Q: The target is the flagellar basal body rod protein FlgB from a Planctomycetaceae bacterium: MLTIHPQLGSLLRAANYSSLRHQVLSRNLANVNTPNYQREDVEMAEPSPASSAGPQDLSTSGLRIVKVDSPSMRSDGNNVDIDAEIGAIQQNAMAYQTVTQLMSSHLDSMRRAIRGS

The starting design is a 90-residue minibinder: SDDEFDDEELEIDMEILLFYLEKIEDMDEAKEIVKALSPKQKKAFKKVLKDKKDQRANQMVMFGQISEDEVDEFYENYDKKAKELIKAMN

Folding the sequences together gives this model.
């Protein structure tokens, strides 16, 4: 019987995290000229033990978009730093590539085990 | 975990299967894999094929795996493969 490697679920969640995060960070950059804009980021949500949220709460996906409460050095109240945002986008893309490469490696191992059994 | 976690694990397993089948060029091999799924797994995988198409396309573009002018081709190939897999699961 084929045993699903427990790390595959974690890798898929990490890939989905990086995917959503790319969209959020790109939106921050698109709002670099929006007065009073507060940048957002993505967190892995932990299961709420006594949540009062409805049955289709977005937190059930395990990901949550949050506003980052960072002080702004800008006169327009916007807390986006272009260079920091670009760096975060690039780091996130590298994380996605690493996760999907690891996922592919595990799946290739499973494929060989199925055929070699 | 409880029954709802079992359904969530099933959905995660079927998303992983989607990634796996994306790597498989041989349609006969892909069809054999989906034919071996249980009825519950087949139902879940049909849902994943429908629900995750746009997410996969967006990921492929966002992370440079395809260019924007290749998006129509990705959708065409995805739809063609998904149609054959769904037919094989019926």
């Amino acid at each position: 019987m084929l045993t699903i490697h427990p790390q595959l679920g974690s890798l898929l969640r990490a890939a989905n995290y990086s995917s959503l995060r790319h969209q959020v960070l790109s939106r921050n950059l698109a709002n670099v000229n929006t007065p009073n804009y507060q940048r957002e980021d993505v967190e892995m949500a932990e299961p709420s033990p006594a949540s009062s949220a409805g049955p289709q709460d977005l937190s059930t996906s395990g990901l949550r978009i949050v506003k980052v409460d960072s002080p702004s050095m800008r006169s327009d109240g916007n807390n986006v730093d272009i260079d920091a945002e670009i760096g975060a986008i690039q780091q996130n893309a590298m994380a996605y590539q690493t996760v999907t490469q690891l996922m592919s490696s595990h799946l290739d191992s499973m494929r060989r085990a199925i055929r070699g059994s | 975990s409880d029954d709802e976690f079992d359904d969530e694990e099933l959905e995660i397993d079927m998303e992983i299967l989607l990634f796996y089948l994306e790597k498989i060029e041989d349609m006969d091999e892909a069809k054999e894999i989906v034919k071996a799924l249980s009825p519950k797994q087949k139902k879940a995988f049909k849902k994943v094929l429908k629900d995750k198409k746009d997410q996969r396309a967006n990921q492929m573009v966002m992370f440079g795996q395809i260019s924007e002018d290749e998006v129509d081709e990705f959708y065409e190939n995805y739809d063609k493969k998904a149609k054959e897999l769904i037919k094989a699961m019926n």

Where do they meet?

A: Mostly on target helices. The binder's first helix lies against target L8, L12, M103 and L107, its second reaches R111 and R115, and its third covers S19, H22, A93 and Y96. All structures and outcomes here come from computer prediction, with nothing measured in a lab.

Q: Binder Q59, in the third helix, rests on target S19. What does Q59->W do?

A: It is predicted to be neutral, so the starting design remains the current lead. Tryptophan covers target A15, N16, S19 and Y96 and hydrogen-bonds to S19, but binder R56 loses its hydrogen bond to target Y96. Gain and loss may cancel.

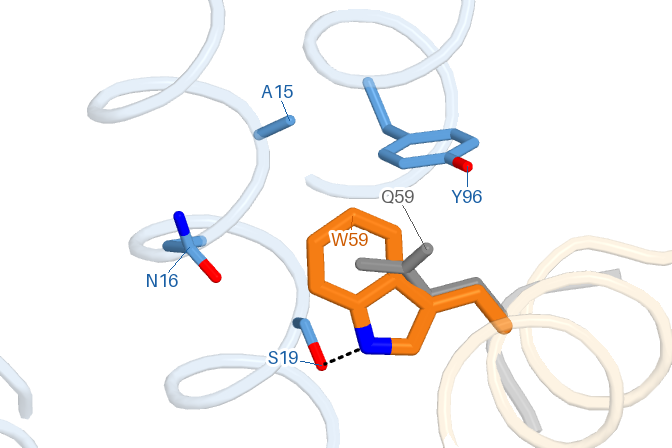
Q59->W near target A15, N16, S19 and Y96, with the old side chain gray, the new one orange and target residues blue. Dashes in these pictures mark polar contacts in a single prediction; the text goes by what most predictions agree on, which may be fewer bonds.

Q: In the first helix, binder D13 grazes target I4. How about D13->E?

A: The mutation is predicted to be tolerated, with no real gain, and is not kept. The longer acid leans on I4, which apparently adds little.

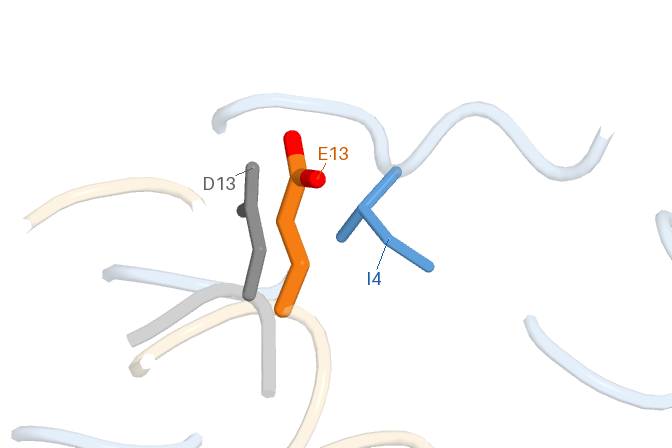
D13->E beside target I4.

Q: Binder I16, in the same helix, sits against target L8 and L12. What happens with I16->V?

A: This variant is a better predicted binder and becomes the current lead. Valine keeps both leucines and adds target I4 and L107, while binder I12 gains target G9 and R13. A smaller hydrophobic side chain probably lets the helix settle closer.

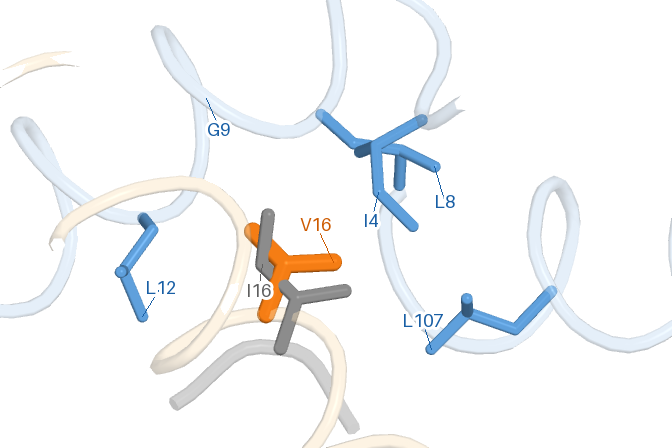
I16->V among target I4, L8, G9, L12 and L107.

Q: Binder I12 now lies across target G9, L12 and R13. And I12->W?

A: The modelled interaction gets much weaker. Tryptophan touches the same three residues, so the contacts do not explain the drop. Its large ring may fit poorly where the helices run close.

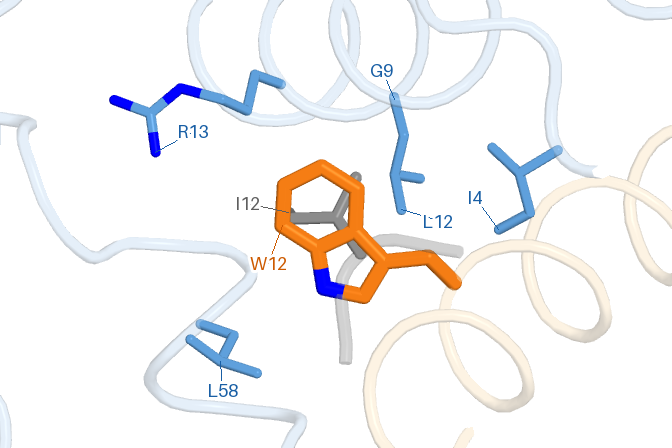
I12->W with target I4, G9, L12, R13 and L58.

Q: Binder S38, in a loop, brushes target M1, and F63, in the third helix, nestles among target S19, H22, A93 and Y96. What of S38->F with F63->S?

A: The pair is predicted to be severely damaging, and the binder can no longer be placed reliably. Losing a ring that bridges two target helices is a plausible cause, though neither mutation is tried alone.

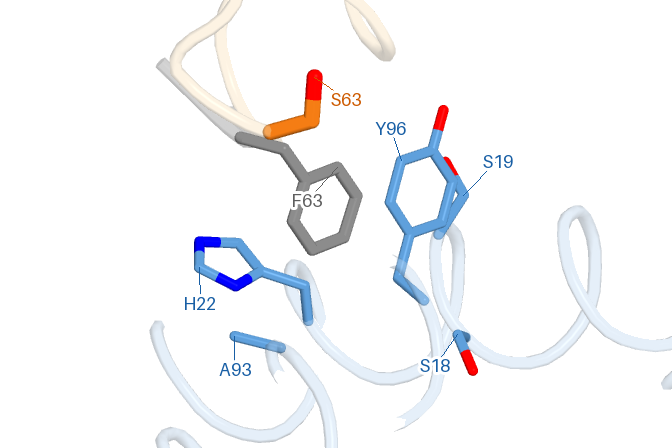
F63->S, overlaid on the earlier design's pose, with target S18, S19, H22, A93 and Y96.

Q: Binder Y20, in the first helix, contacts target L107 and R111. How does Y20->W fare?

A: It ranks worse. Tryptophan keeps both and adds target M110, but the binder shifts and its I12 comes away from target G9, L12 and R13. Making room for the larger ring seems to cost packing farther along the helix.

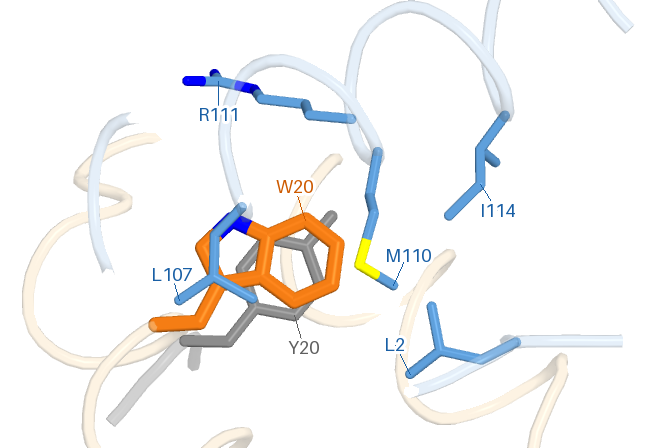
Y20->W near target L2, L107, M110, R111 and I114.

Q: Binder D13 touches target I4, and V16 touches target I4, L8, L12 and L107. What about D13->E with V16->Y?

A: The variant is a far poorer predicted binder. Glutamate stays on I4. Tyrosine meets target L8, M103 and L107 and hydrogen-bonds to the L8 backbone, but leaves I4 and L12. Binder I12 also loses target G9 and R13, and binder L17 loses target L2. Since D13->E alone is neutral in the starting design, the likelier cause is tyrosine wedging the helices apart.

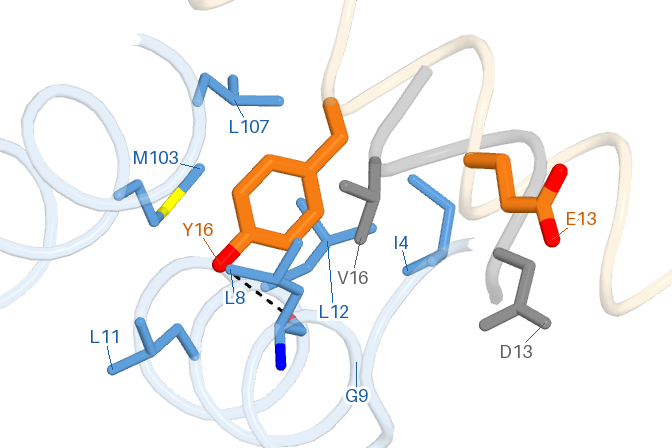
V16->Y and D13->E with target I4, L8, G9, L11, L12, M103 and L107.

Q: Binder Q41, in the third helix, hydrogen-bonds to the backbone of target L2. What does Q41->V do?

A: It is predicted to be deleterious. Valine makes no lasting target contact, and its side chain cannot form hydrogen bonds. The glutamine probably helps pin down the target's N-terminal end.

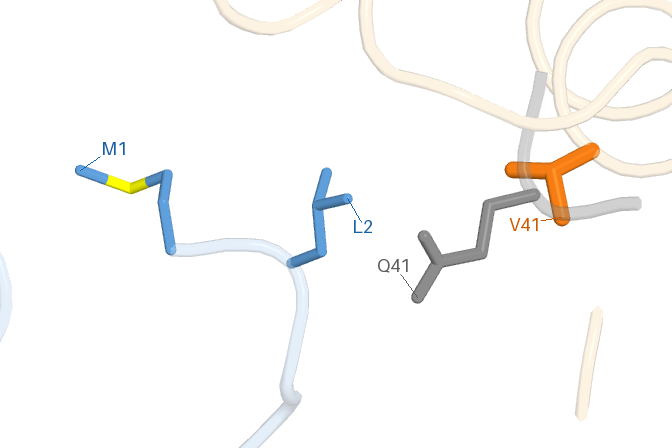
Q41->V beside target M1 and L2.

Q: Binder Q55, also in the third helix, only skims target N16. And Q55->F?

A: The modelled interaction gets stronger, and this variant takes over as the current lead. The ring lies on target N16 and S19, probably covering surface that glutamine leaves open. Nearby, binder Q59 shifts its packing from target S19 to Y96, binder F63 gains target S18, and binder Q65 hydrogen-bonds to Y96.

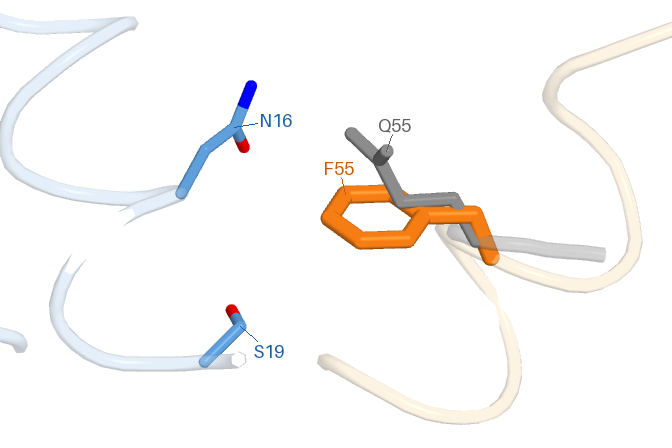
Q55->F with target N16 and S19.

Q: Binder D13 rests on target I4, and V16 on target I4, L8 and L12. How do D13->N and V16->Q fare together?

A: They rank far worse. Both keep those neighbors, and binder K23 gains a hydrogen bond to target S104, but binder I12 loses target L12 and binder E8 loses a salt bridge to target R13. A polar amide probably suits the leucine patch poorly, although removing the charge at 13 could also matter.

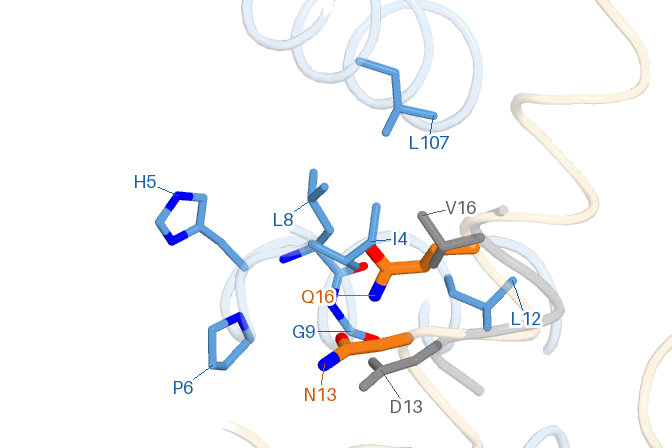
V16->Q and D13->N with target I4, H5, P6, L8, G9, L12 and L107.

Q: Binder I12 still spans target G9, L12 and R13. What about I12->R?

A: This is a poorer predicted binder. Arginine keeps only G9, and the salt bridge from binder E8 to target R13 disappears. It gives up hydrophobic packing, and its positive charge may repel R13.

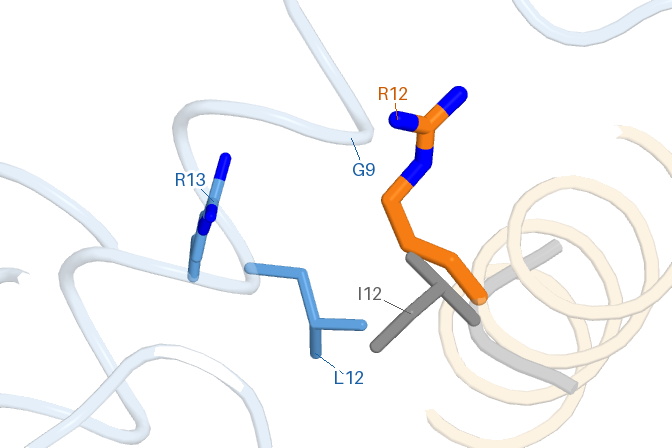
I12->R near target G9, L12 and R13.

Q: In the current lead, binder Q59 hydrogen-bonds to target N16 and S19 and leans on Y96. What does Q59->W do here?

A: It is predicted to be strongly deleterious, leaving no dependable binding arrangement. The same mutation is neutral in the starting design, so context matters. Tryptophan may now compete for space with binder F55, while also displacing the glutamine's hydrogen bonds.

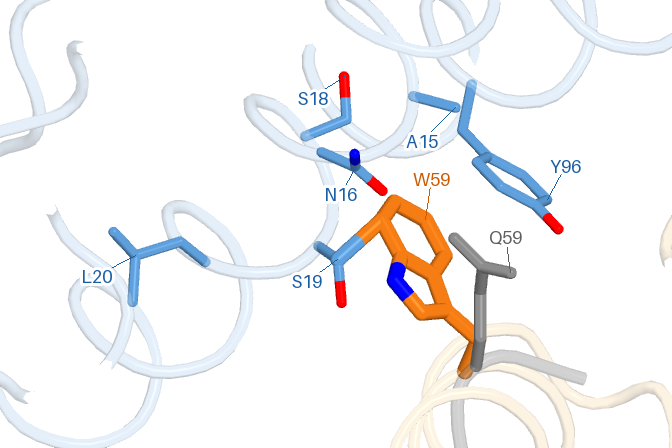
Q59->W with target A15, N16, S18, S19, L20 and Y96.

Q: Binder K52, in the third helix, makes glancing contact with target S59. And K52->A?

A: The modelled interaction gets weaker. Alanine has no persistent target contact, and binder Q59 loses its hydrogen bond to target N16. The lysine may support that region indirectly, since its own contact seems too small to explain the result.

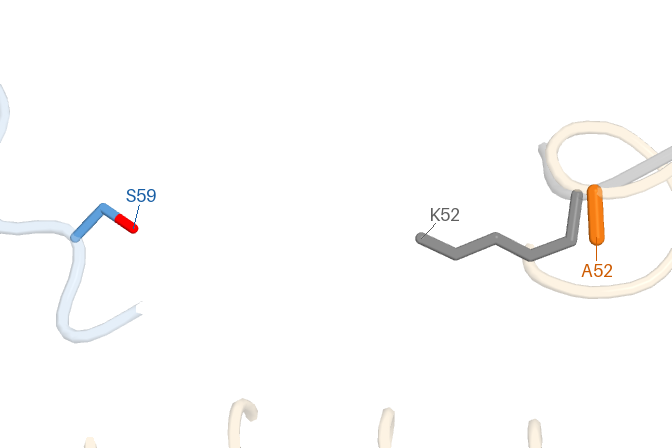
K52->A near target S59.

Q: What about D13->Y, where the binder's aspartate touches target I4?

A: It ranks much worse. Tyrosine touches target I4 and G9, but the salt bridge from binder E8 to target R13 is lost. Given that glutamate is tolerated in the starting design, the added bulk, the missing negative charge or both may be responsible.

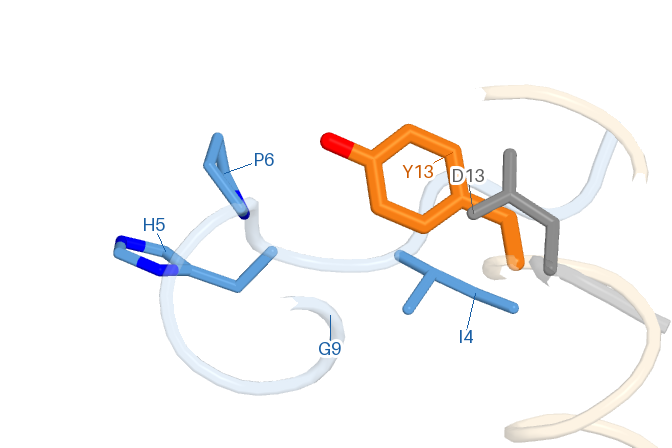
D13->Y with target I4, H5, P6 and G9.

Q: Binder R56, in the third helix, hydrogen-bonds to target Y96. How does R56->Q fare?

A: It is predicted to be very damaging. The shorter glutamine holds no target contact. Binder Q59 gains packing on target S19 but loses its bond to N16, binder F63 leaves target S18, and the E8 salt bridge breaks. The first variant loses the Y96 bond with no net cost, so this wider disturbance may matter more than that bond alone.

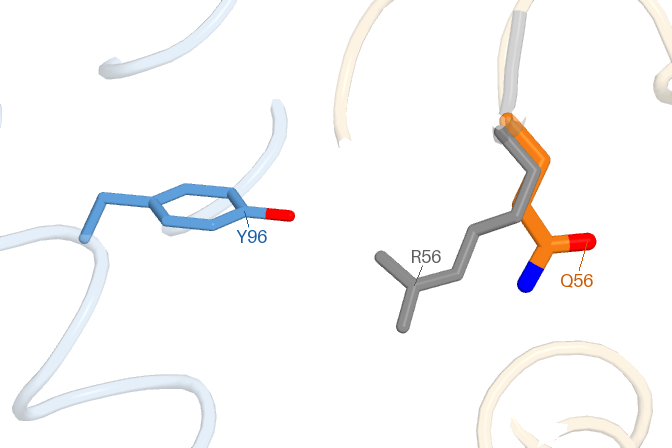
R56->Q beside target Y96.

Q: Binder K23, in the first helix, lightly touches target S104 and R111. What happens with K23->T?

A: The predicted effect is neutral, and the current lead stays. Threonine just brushes R111, and the lysine's faint contacts appear to contribute little.

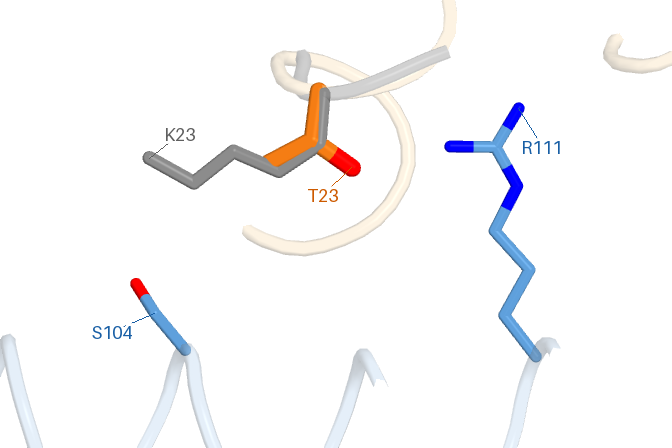
K23->T near target S104 and R111.

Q: Binder E11, in the first helix, and I33, in the second, have no steady contact with the target. What of E11->L with I33->F?

A: The pair is predicted to be advantageous and joins the current lead. Leucine still makes no regular contact, while phenylalanine reaches target M110, R111 and I114. Binder Y20 moves off R111 onto target L8 and M103, hydrogen-bonding to the M103 backbone. The ring filling a largely hydrophobic patch is the likelier explanation, but the two mutations are never separated.

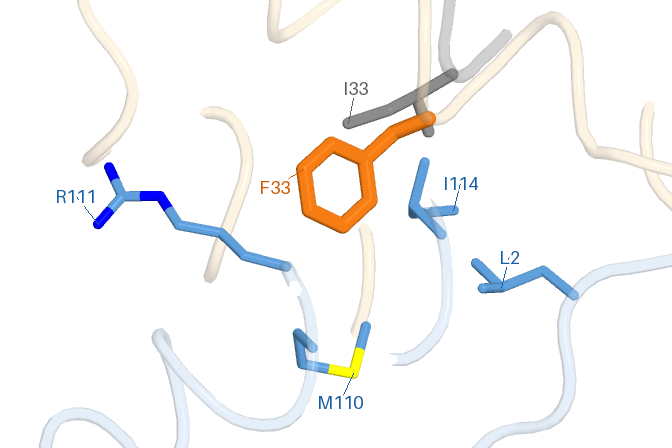
I33->F with target L2, M110, R111 and I114.

Q: Binder K52 now has no lasting target contact, while Q59 hydrogen-bonds to target N16 and S19 and rests on Y96. What about K52->S with Q59->L?

A: The modelled interaction gets far weaker, and no trustworthy placement emerges. Leucine cannot make the glutamine's hydrogen bonds, but shortening K52 to alanine is also deleterious in an earlier lead, so either mutation could contribute.

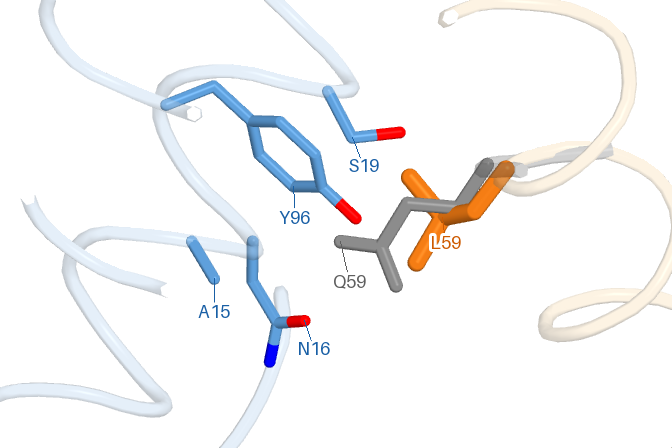
Q59->L with target A15, N16, S19 and Y96.

Q: Which design ranks best overall?

A: The one carrying I16->V, Q55->F, E11->L and I33->F. It is a far better predicted binder than the starting design, with a confidently modelled interface. Its sequence is: SDDEFDDEELLIDMEVLLFYLEKIEDMDEAKEFVKALSPKQKKAFKKVLKDKKDFRANQMVMFGQISEDEVDEFYENYDKKAKELIKAMN

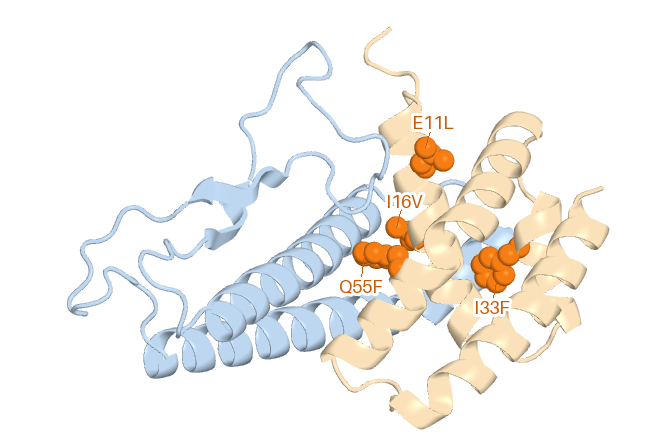
The whole final complex, with the target pale blue, the binder pale orange and side chains that differ from the start as orange spheres.

Q: What does this target want from a binder?

A: The predictions favor compact hydrophobic side chains against target I4, L8, G9 and L12, with isoleucine at binder 12 and valine at 16, and a small acid beside them at 13. They favor aromatic rings on the neighboring surfaces: binder Y20 on target M103 and L107, F55 on N16 and S19, and, judging from paired mutations, F33 on M110 and I114 and F63 between H22 and Y96.

Polar contacts complete the modelled interface. Binder Q41 holds the target L2 backbone, Q59 bonds to target N16 and S19, and binder E8, E29 and E32 pair with target R13, R111 and R115. Binder R56 and K52 appear worth keeping, though neither has a steady contact in the final model, while position 23 accepts threonine.

The predictions disfavor large rings at binder 12 and 13, positive charge at 12, tryptophan at 20 and, probably, bulk or polarity at 16. Once F55 is present, they favor keeping glutamine at 59. Added contacts seem to pay off only when the surrounding packing and hydrogen bonds survive.